Q: What surface of the target, damage-inducible protein DinB from Bacteroidota, does this nanobody cover?

Target: MNNMVKYHLNIFTEIEKICRQLSHDKFVEKIELLSGSSIGQHIRHIVEFYVCLFSDKDYVNYDERERNLLIENSPLYTLEVLGILKYKLQNLDFEKNVIFKQSLNDDKVFLSTSYARELIYLGEHTIHHFALIKIGITALCPELDLDQNFGVADSTIKYRSTQTSTKCAS

Starting nanobody: EVQLVESGGGQVETGGSLRLSCQASGSNALTFPMAWFRQRPGKEREFVATIYGLINKPTYGSSVKGRFTISRDNAKSTVYLQMNSLKPEDTAVYYCYATHDWTLSWGQGTQVTVSS

A: It covers the target's loop around Glu66 to Asn68, the helical stretches from Leu69 to Ile84, and nearby His24 and Val51. Numbering runs sequentially along each chain, without an antibody scheme. Every structure and binding effect here comes from computation rather than experiment. Each candidate is compared with the parent, the best design so far.

Q: Is Y52S/Y97S predicted to improve binding, or is it a liability?

A: Neither; it is predicted to be about neutral, so the parent stays. In CDR2, Tyr52 packs on the target's Leu76, Tyr77 and Glu80 and hydrogen-bonds to Glu80, whereas serine only grazes Glu80. In CDR3, Ser97 gives up the tyrosine's contacts with target residues Asn68, Leu69 and Leu70. The binder's Trp102 and Leu104 pick up contacts with those same residues, which may compensate.

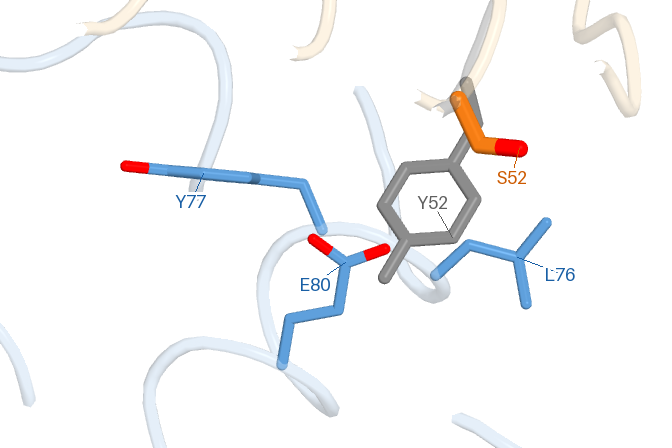
Y52S beside target Leu76, Tyr77 and Glu80, with the old side chain gray, the new one orange and target residues blue. Here and below, any dashes link polar atoms that lie close in one sampled model; the discussion ignores those that don't recur across predictions.

Q: Does Y52L alone disrupt the modelled association?

A: No, predicted association is promoted, and this becomes the parent. Leucine keeps the packing on the target's Leu76 and Tyr77 but drops the contacts with Glu80. A smaller hydrophobic side chain may fit this patch more comfortably, and the tyrosine's hydrogen bond appears dispensable.

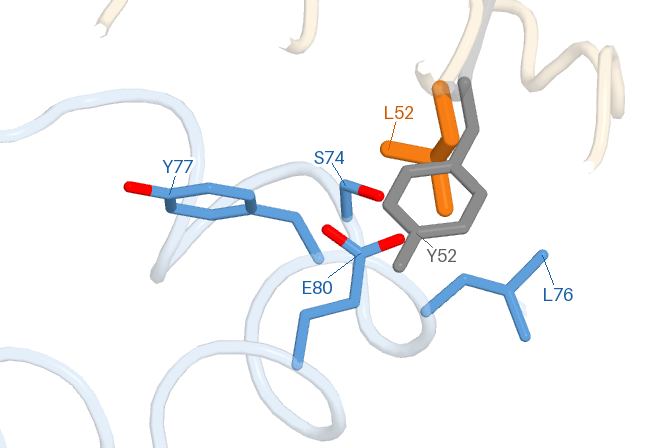
Y52L with target Ser74, Leu76, Tyr77 and Glu80.

Q: Should I prioritize T99S when choosing which binders to make?

A: No, deprioritize it; predicted binding falls sharply. The parent's Thr99, in CDR3, packs on the target's Tyr77. Serine lacks only a methyl group, yet the candidate has no reliable bound arrangement. That packing may matter in this parent, but the explanation is uncertain.

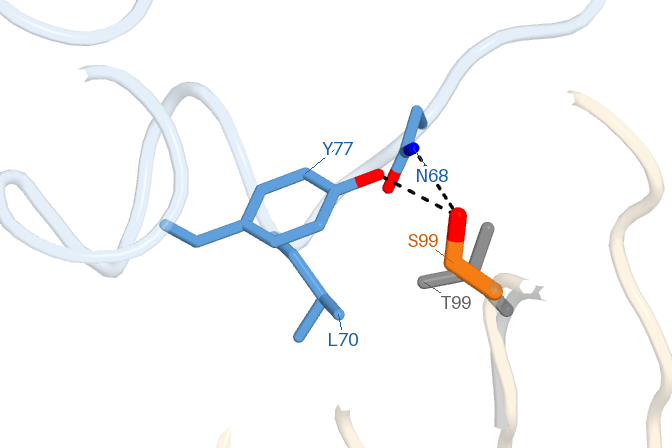
T99S with target Asn68, Leu70 and Tyr77.

Q: What is your best estimate of whether W102R strengthens, weakens or preserves binding?

A: It weakens it greatly, by this estimate. Trp102 in CDR3 rests against the target's Val51, Val81 and Ile84, a hydrophobic patch suited to a broad ring. Arginine's charge probably suits it poorly, though this candidate's placement is too uncertain to assign new contacts.

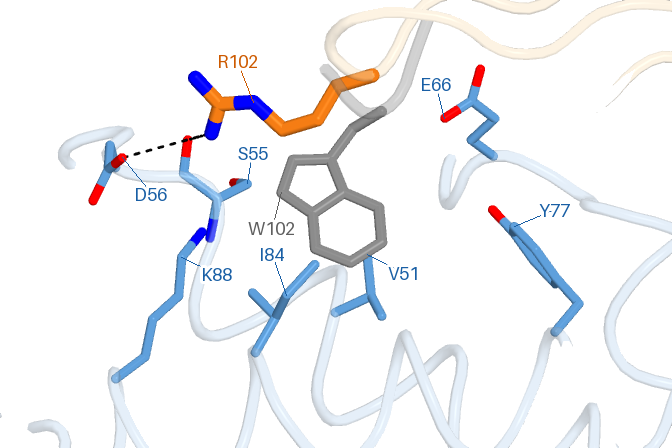
W102R with target residues including Val51, Ile84 and Lys88.

Q: Does the L104T variant gain or lose affinity compared with the parent?

A: It gains predicted affinity and becomes the parent. Leu104 in CDR3 simply packs on the target's Glu66 and Asn68. Threonine keeps that packing and hydrogen-bonds to Glu66, with both side-chain and backbone bonding. A small polar residue seems a better match for this polar loop. Meanwhile, the binder's Thr99 takes over from Tyr97 in bonding to Asn68.

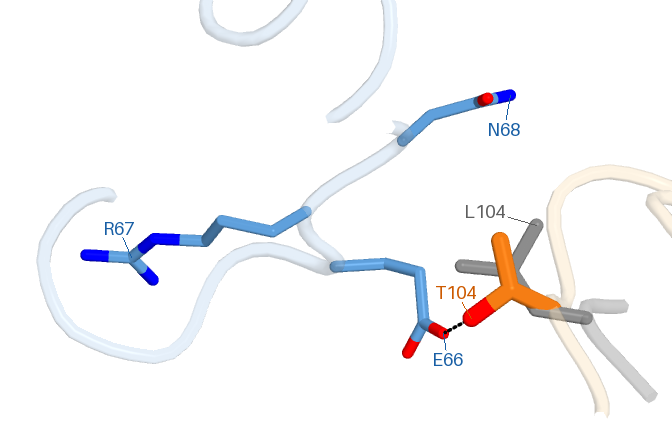
L104T with target Glu66, Arg67 and Asn68.

Q: L52T/Y97Q: good idea or bad idea for binding?

A: Bad idea by the prediction; binding drops steeply, and the parent stays. Thr52 keeps leucine's contacts and adds a hydrogen bond to the target's Glu80. Gln97, however, loses the tyrosine's bond to the target's Leu69 backbone and hardly reaches Leu70. The binder's Thr104 and Trp106 also lose packing. The lost contacts point toward position 97, but the replacements are not separated.

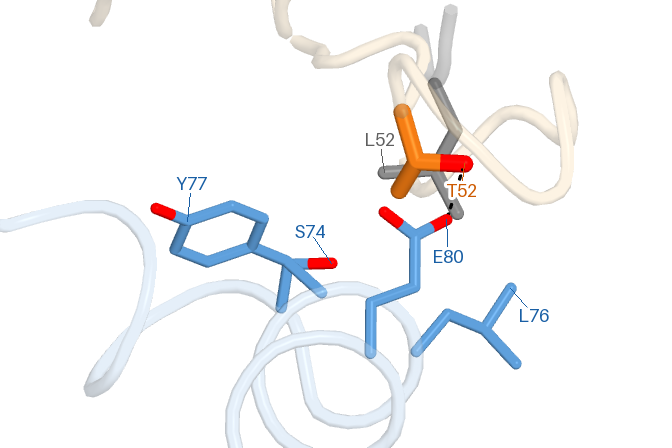
L52T with target Ser74, Leu76, Tyr77 and Glu80.

Q: Is Y97G/T104W an improvement or a liability?

A: It is a large predicted liability. Gly97 has no side chain to hold the target's Leu69 and Leu70. Trp104 reaches the target's Asn68 and Leu70 but abandons threonine's hydrogen bonds to Glu66, and the binder's Trp106 leaves Leu69. New packing on Leu70 apparently cannot repay these losses, and either replacement could be responsible.

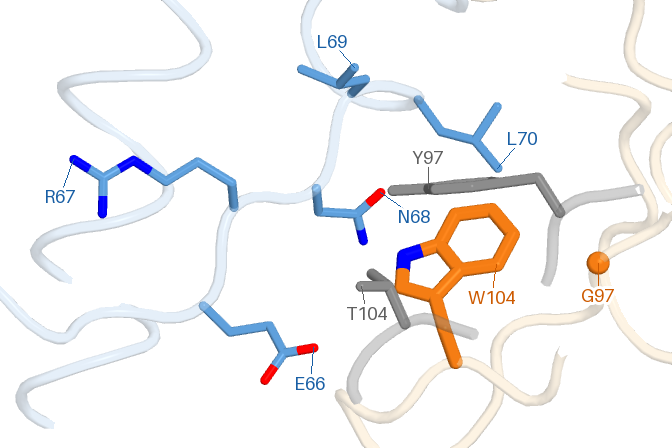
Y97G/T104W with target Glu66 through Leu70.

Q: Does L52T/T99I disrupt association with the target?

A: No, association is promoted in the prediction, and both replacements carry forward. Thr52 retains packing on the target's Leu76 and Tyr77 and adds a hydrogen bond to Glu80. The backbones of the binder's Leu54 and Ile55 now bond to Glu80 too, and its Thr59 bonds to the target's Ser74. Ile99 trades threonine's Asn68 bond and Tyr77 contact for packing on Asn68 and Leu70. A short residue at 52 may let CDR2 settle around the carboxylate, though the gain belongs to the pair.

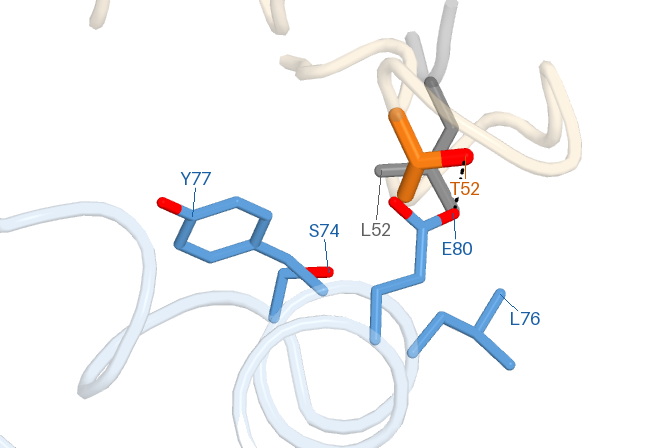
L52T with target Ser74, Leu76, Tyr77 and Glu80.

Q: Should I prioritize N28T/I99S?

A: No particular reason; predicted binding is about unchanged, and the parent stays. Position 28, in CDR1, makes no lasting target contact with either side chain. Ser99 exchanges isoleucine's packing for hydrogen bonds to the target's Asn68 and Tyr77, plausibly an even trade. Serine fared badly here in an earlier parent, so its effect seems to depend on the surrounding residues.

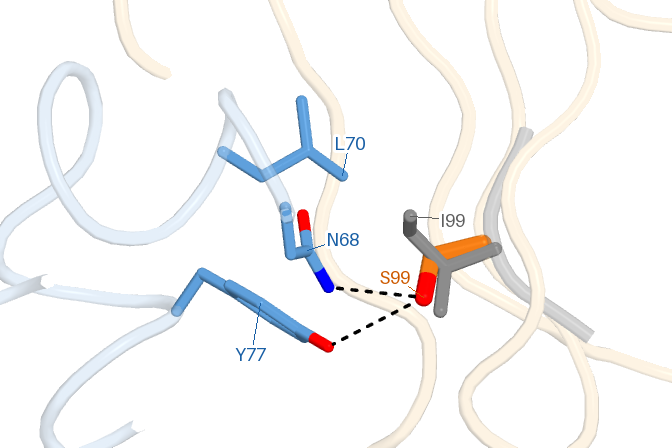
I99S with target Asn68, Leu70 and Tyr77.

Q: In this parent, would you estimate that W102R strengthens, weakens or preserves binding?

A: It weakens it greatly, by this estimate. Arginine still touches the target's Val51 and reaches Ser55, but loses tryptophan's packing on Val81 and Ile84. It also lies near the target's Lys88, so repulsion between positive charges may add to the cost.

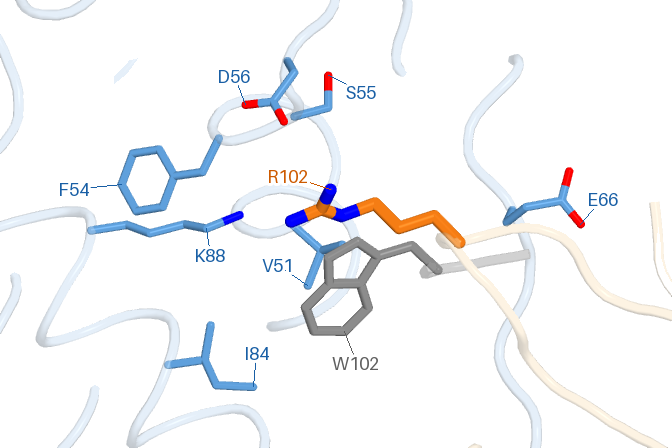
W102R with target residues including Val51, Ser55, Ile84 and Lys88.

Q: Does N28T by itself gain or lose affinity?

A: Neither; predicted affinity is roughly conserved, and the parent is kept. Neither asparagine nor threonine steadily touches the target. This suggests that N28T was not masking a large effect of I99S.

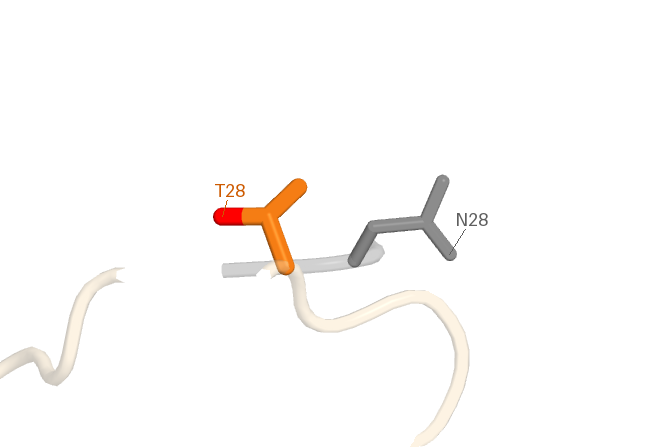
N28T, with no target residue near enough to be drawn.

Q: K57A/W102R: good idea or bad idea?

A: Bad idea; expected binding drops a long way. In CDR2, Ala57 packs on the target's Leu76, which lysine only brushes. But Arg102 leaves the target's Val51, Val81 and Ile84 for Ser55, and the binder's Phe37 and Ile99 lose hold of Leu70. W102R alone is already very costly, so it probably dominates, leaving the value of K57A unknown.

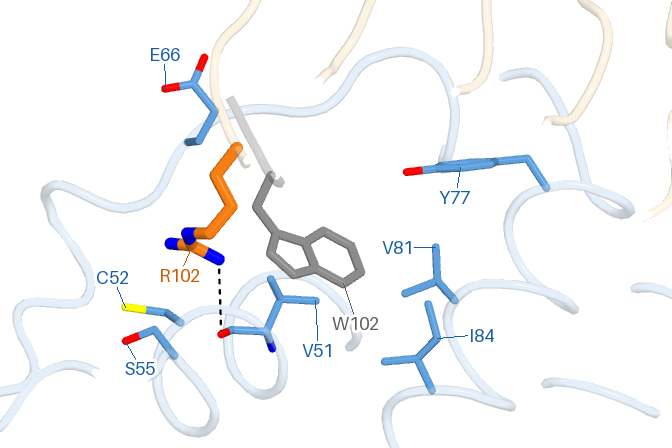
W102R with target residues including Val51, Ser55, Val81 and Ile84.

Q: Does W102V improve binding, or is it a liability?

A: It is a severe liability in the prediction. Valine barely reaches the target's Val51 and Glu66, and tryptophan's packing on Val81 and Ile84 disappears. Hydrophobic character alone seems insufficient; the side chain probably also needs the size to span the patch.

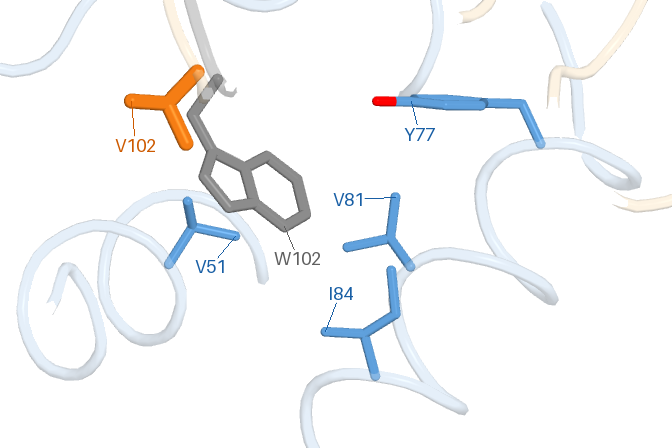
W102V with target Val51, Tyr77, Val81 and Ile84.

Q: Does T52R/Y97F disrupt association?

A: Yes, predicted association is badly disrupted. Arg52 forms a salt bridge with the target's Glu80 but loses threonine's packing on Leu76 and Tyr77, and the binder's Leu54 and Ile55 lose their backbone bonds to Glu80. Phe97 still packs on the target's Leu70 but has no hydroxyl for the Leu69 backbone. The salt bridge apparently cannot cover these losses, though the blame cannot be divided.

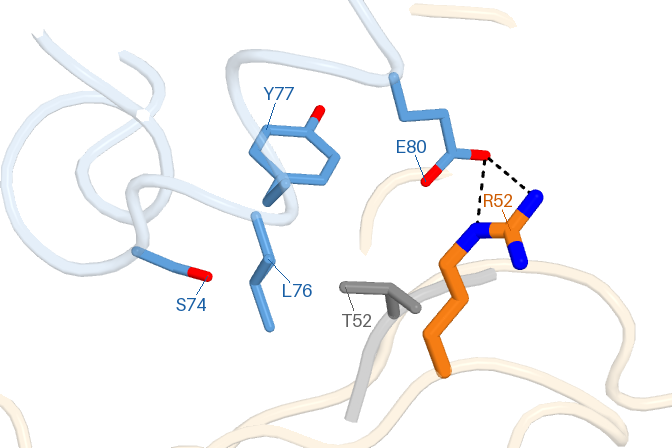
T52R with target Ser74, Leu76, Tyr77 and Glu80.

Q: Should I prioritize P58W/T104Y?

A: No, deprioritize it; computed binding falls substantially. Position 58 in CDR2 only skims the target's Leu76, as proline or tryptophan. Tyr104 packs on the target's Glu66 without threonine's hydrogen bonds, and the binder's Ile55 loses its bond to Glu80. Those missing bonds may explain the fall, although removing proline could also alter CDR2's shape.

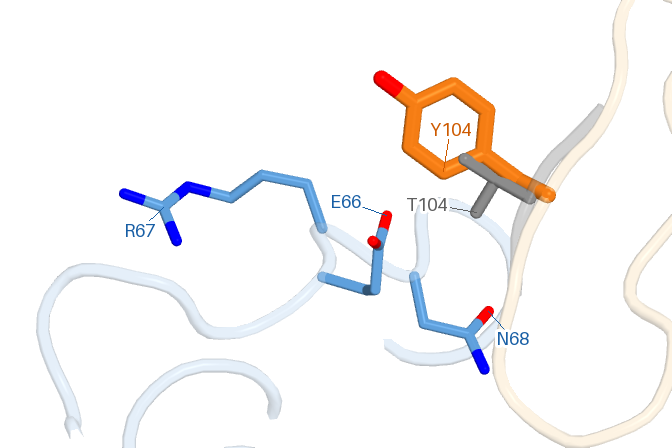
T104Y with target Glu66, Arg67 and Asn68.

Q: What is your estimate for T103G: does it strengthen, weaken or preserve binding?

A: It weakens it greatly, by this estimate, so the parent stays. Position 103 in CDR3 hardly touches the target's Glu66 before or after, so its own contacts do not explain this. Farther away, the binder's Thr52 loses the target's Leu76, and its Leu54 and Ile55 lose their bonds to Glu80. Glycine may loosen CDR3 and shift how the whole nanobody sits.

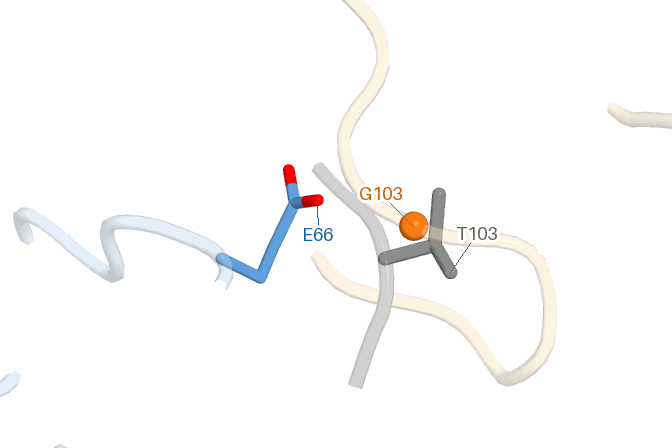
T103G with target Glu66.

Q: Which design comes out best overall?

A: The one carrying Y52T/T99I/L104T. Its predicted binding is far better than the starting nanobody's, and its interface is modelled with confidence.

Final sequence: EVQLVESGGGQVETGGSLRLSCQASGSNALTFPMAWFRQRPGKEREFVATITGLINKPTYGSSVKGRFTISRDNAKSTVYLQMNSLKPEDTAVYYCYAIHDWTTSWGQGTQVTVSS

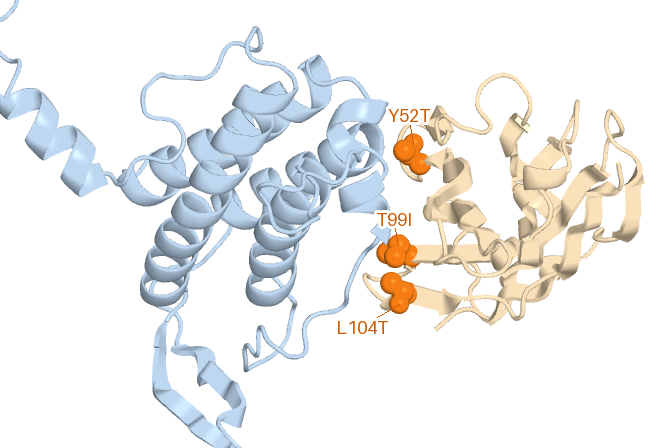
The whole final complex, with the target pale blue, the binder pale orange and side chains that differ from the start as orange spheres.

Q: What does this target want from a binder?

A: The predictions favor a large aromatic side chain, tryptophan, at binder position 102, across the target's Val51, Val81 and Ile84. They favor threonine at 104, hydrogen-bonding to the target's Glu66. At 52 they favor a compact residue against the target's Leu76 and Tyr77: leucine helps, and in the best design threonine joins the CDR2 backbone in bonding to Glu80.

The target's Leu69 and Leu70 are covered by the binder's Phe37, Tyr97, Ile99 and Trp106. Tyr97 is worth keeping for its ring and hydroxyl, although it is only ever replaced in pairs and one pair is neutral. Position 99 accepts isoleucine or, in the best design's setting, serine, while 28 appears indifferent to threonine.

The predictions argue against arginine or valine at 102 and glycine at 103, despite that position's minimal contact. Less certainly, because the evidence comes from paired replacements, they also discourage aromatic rings at 104 and arginine at 52.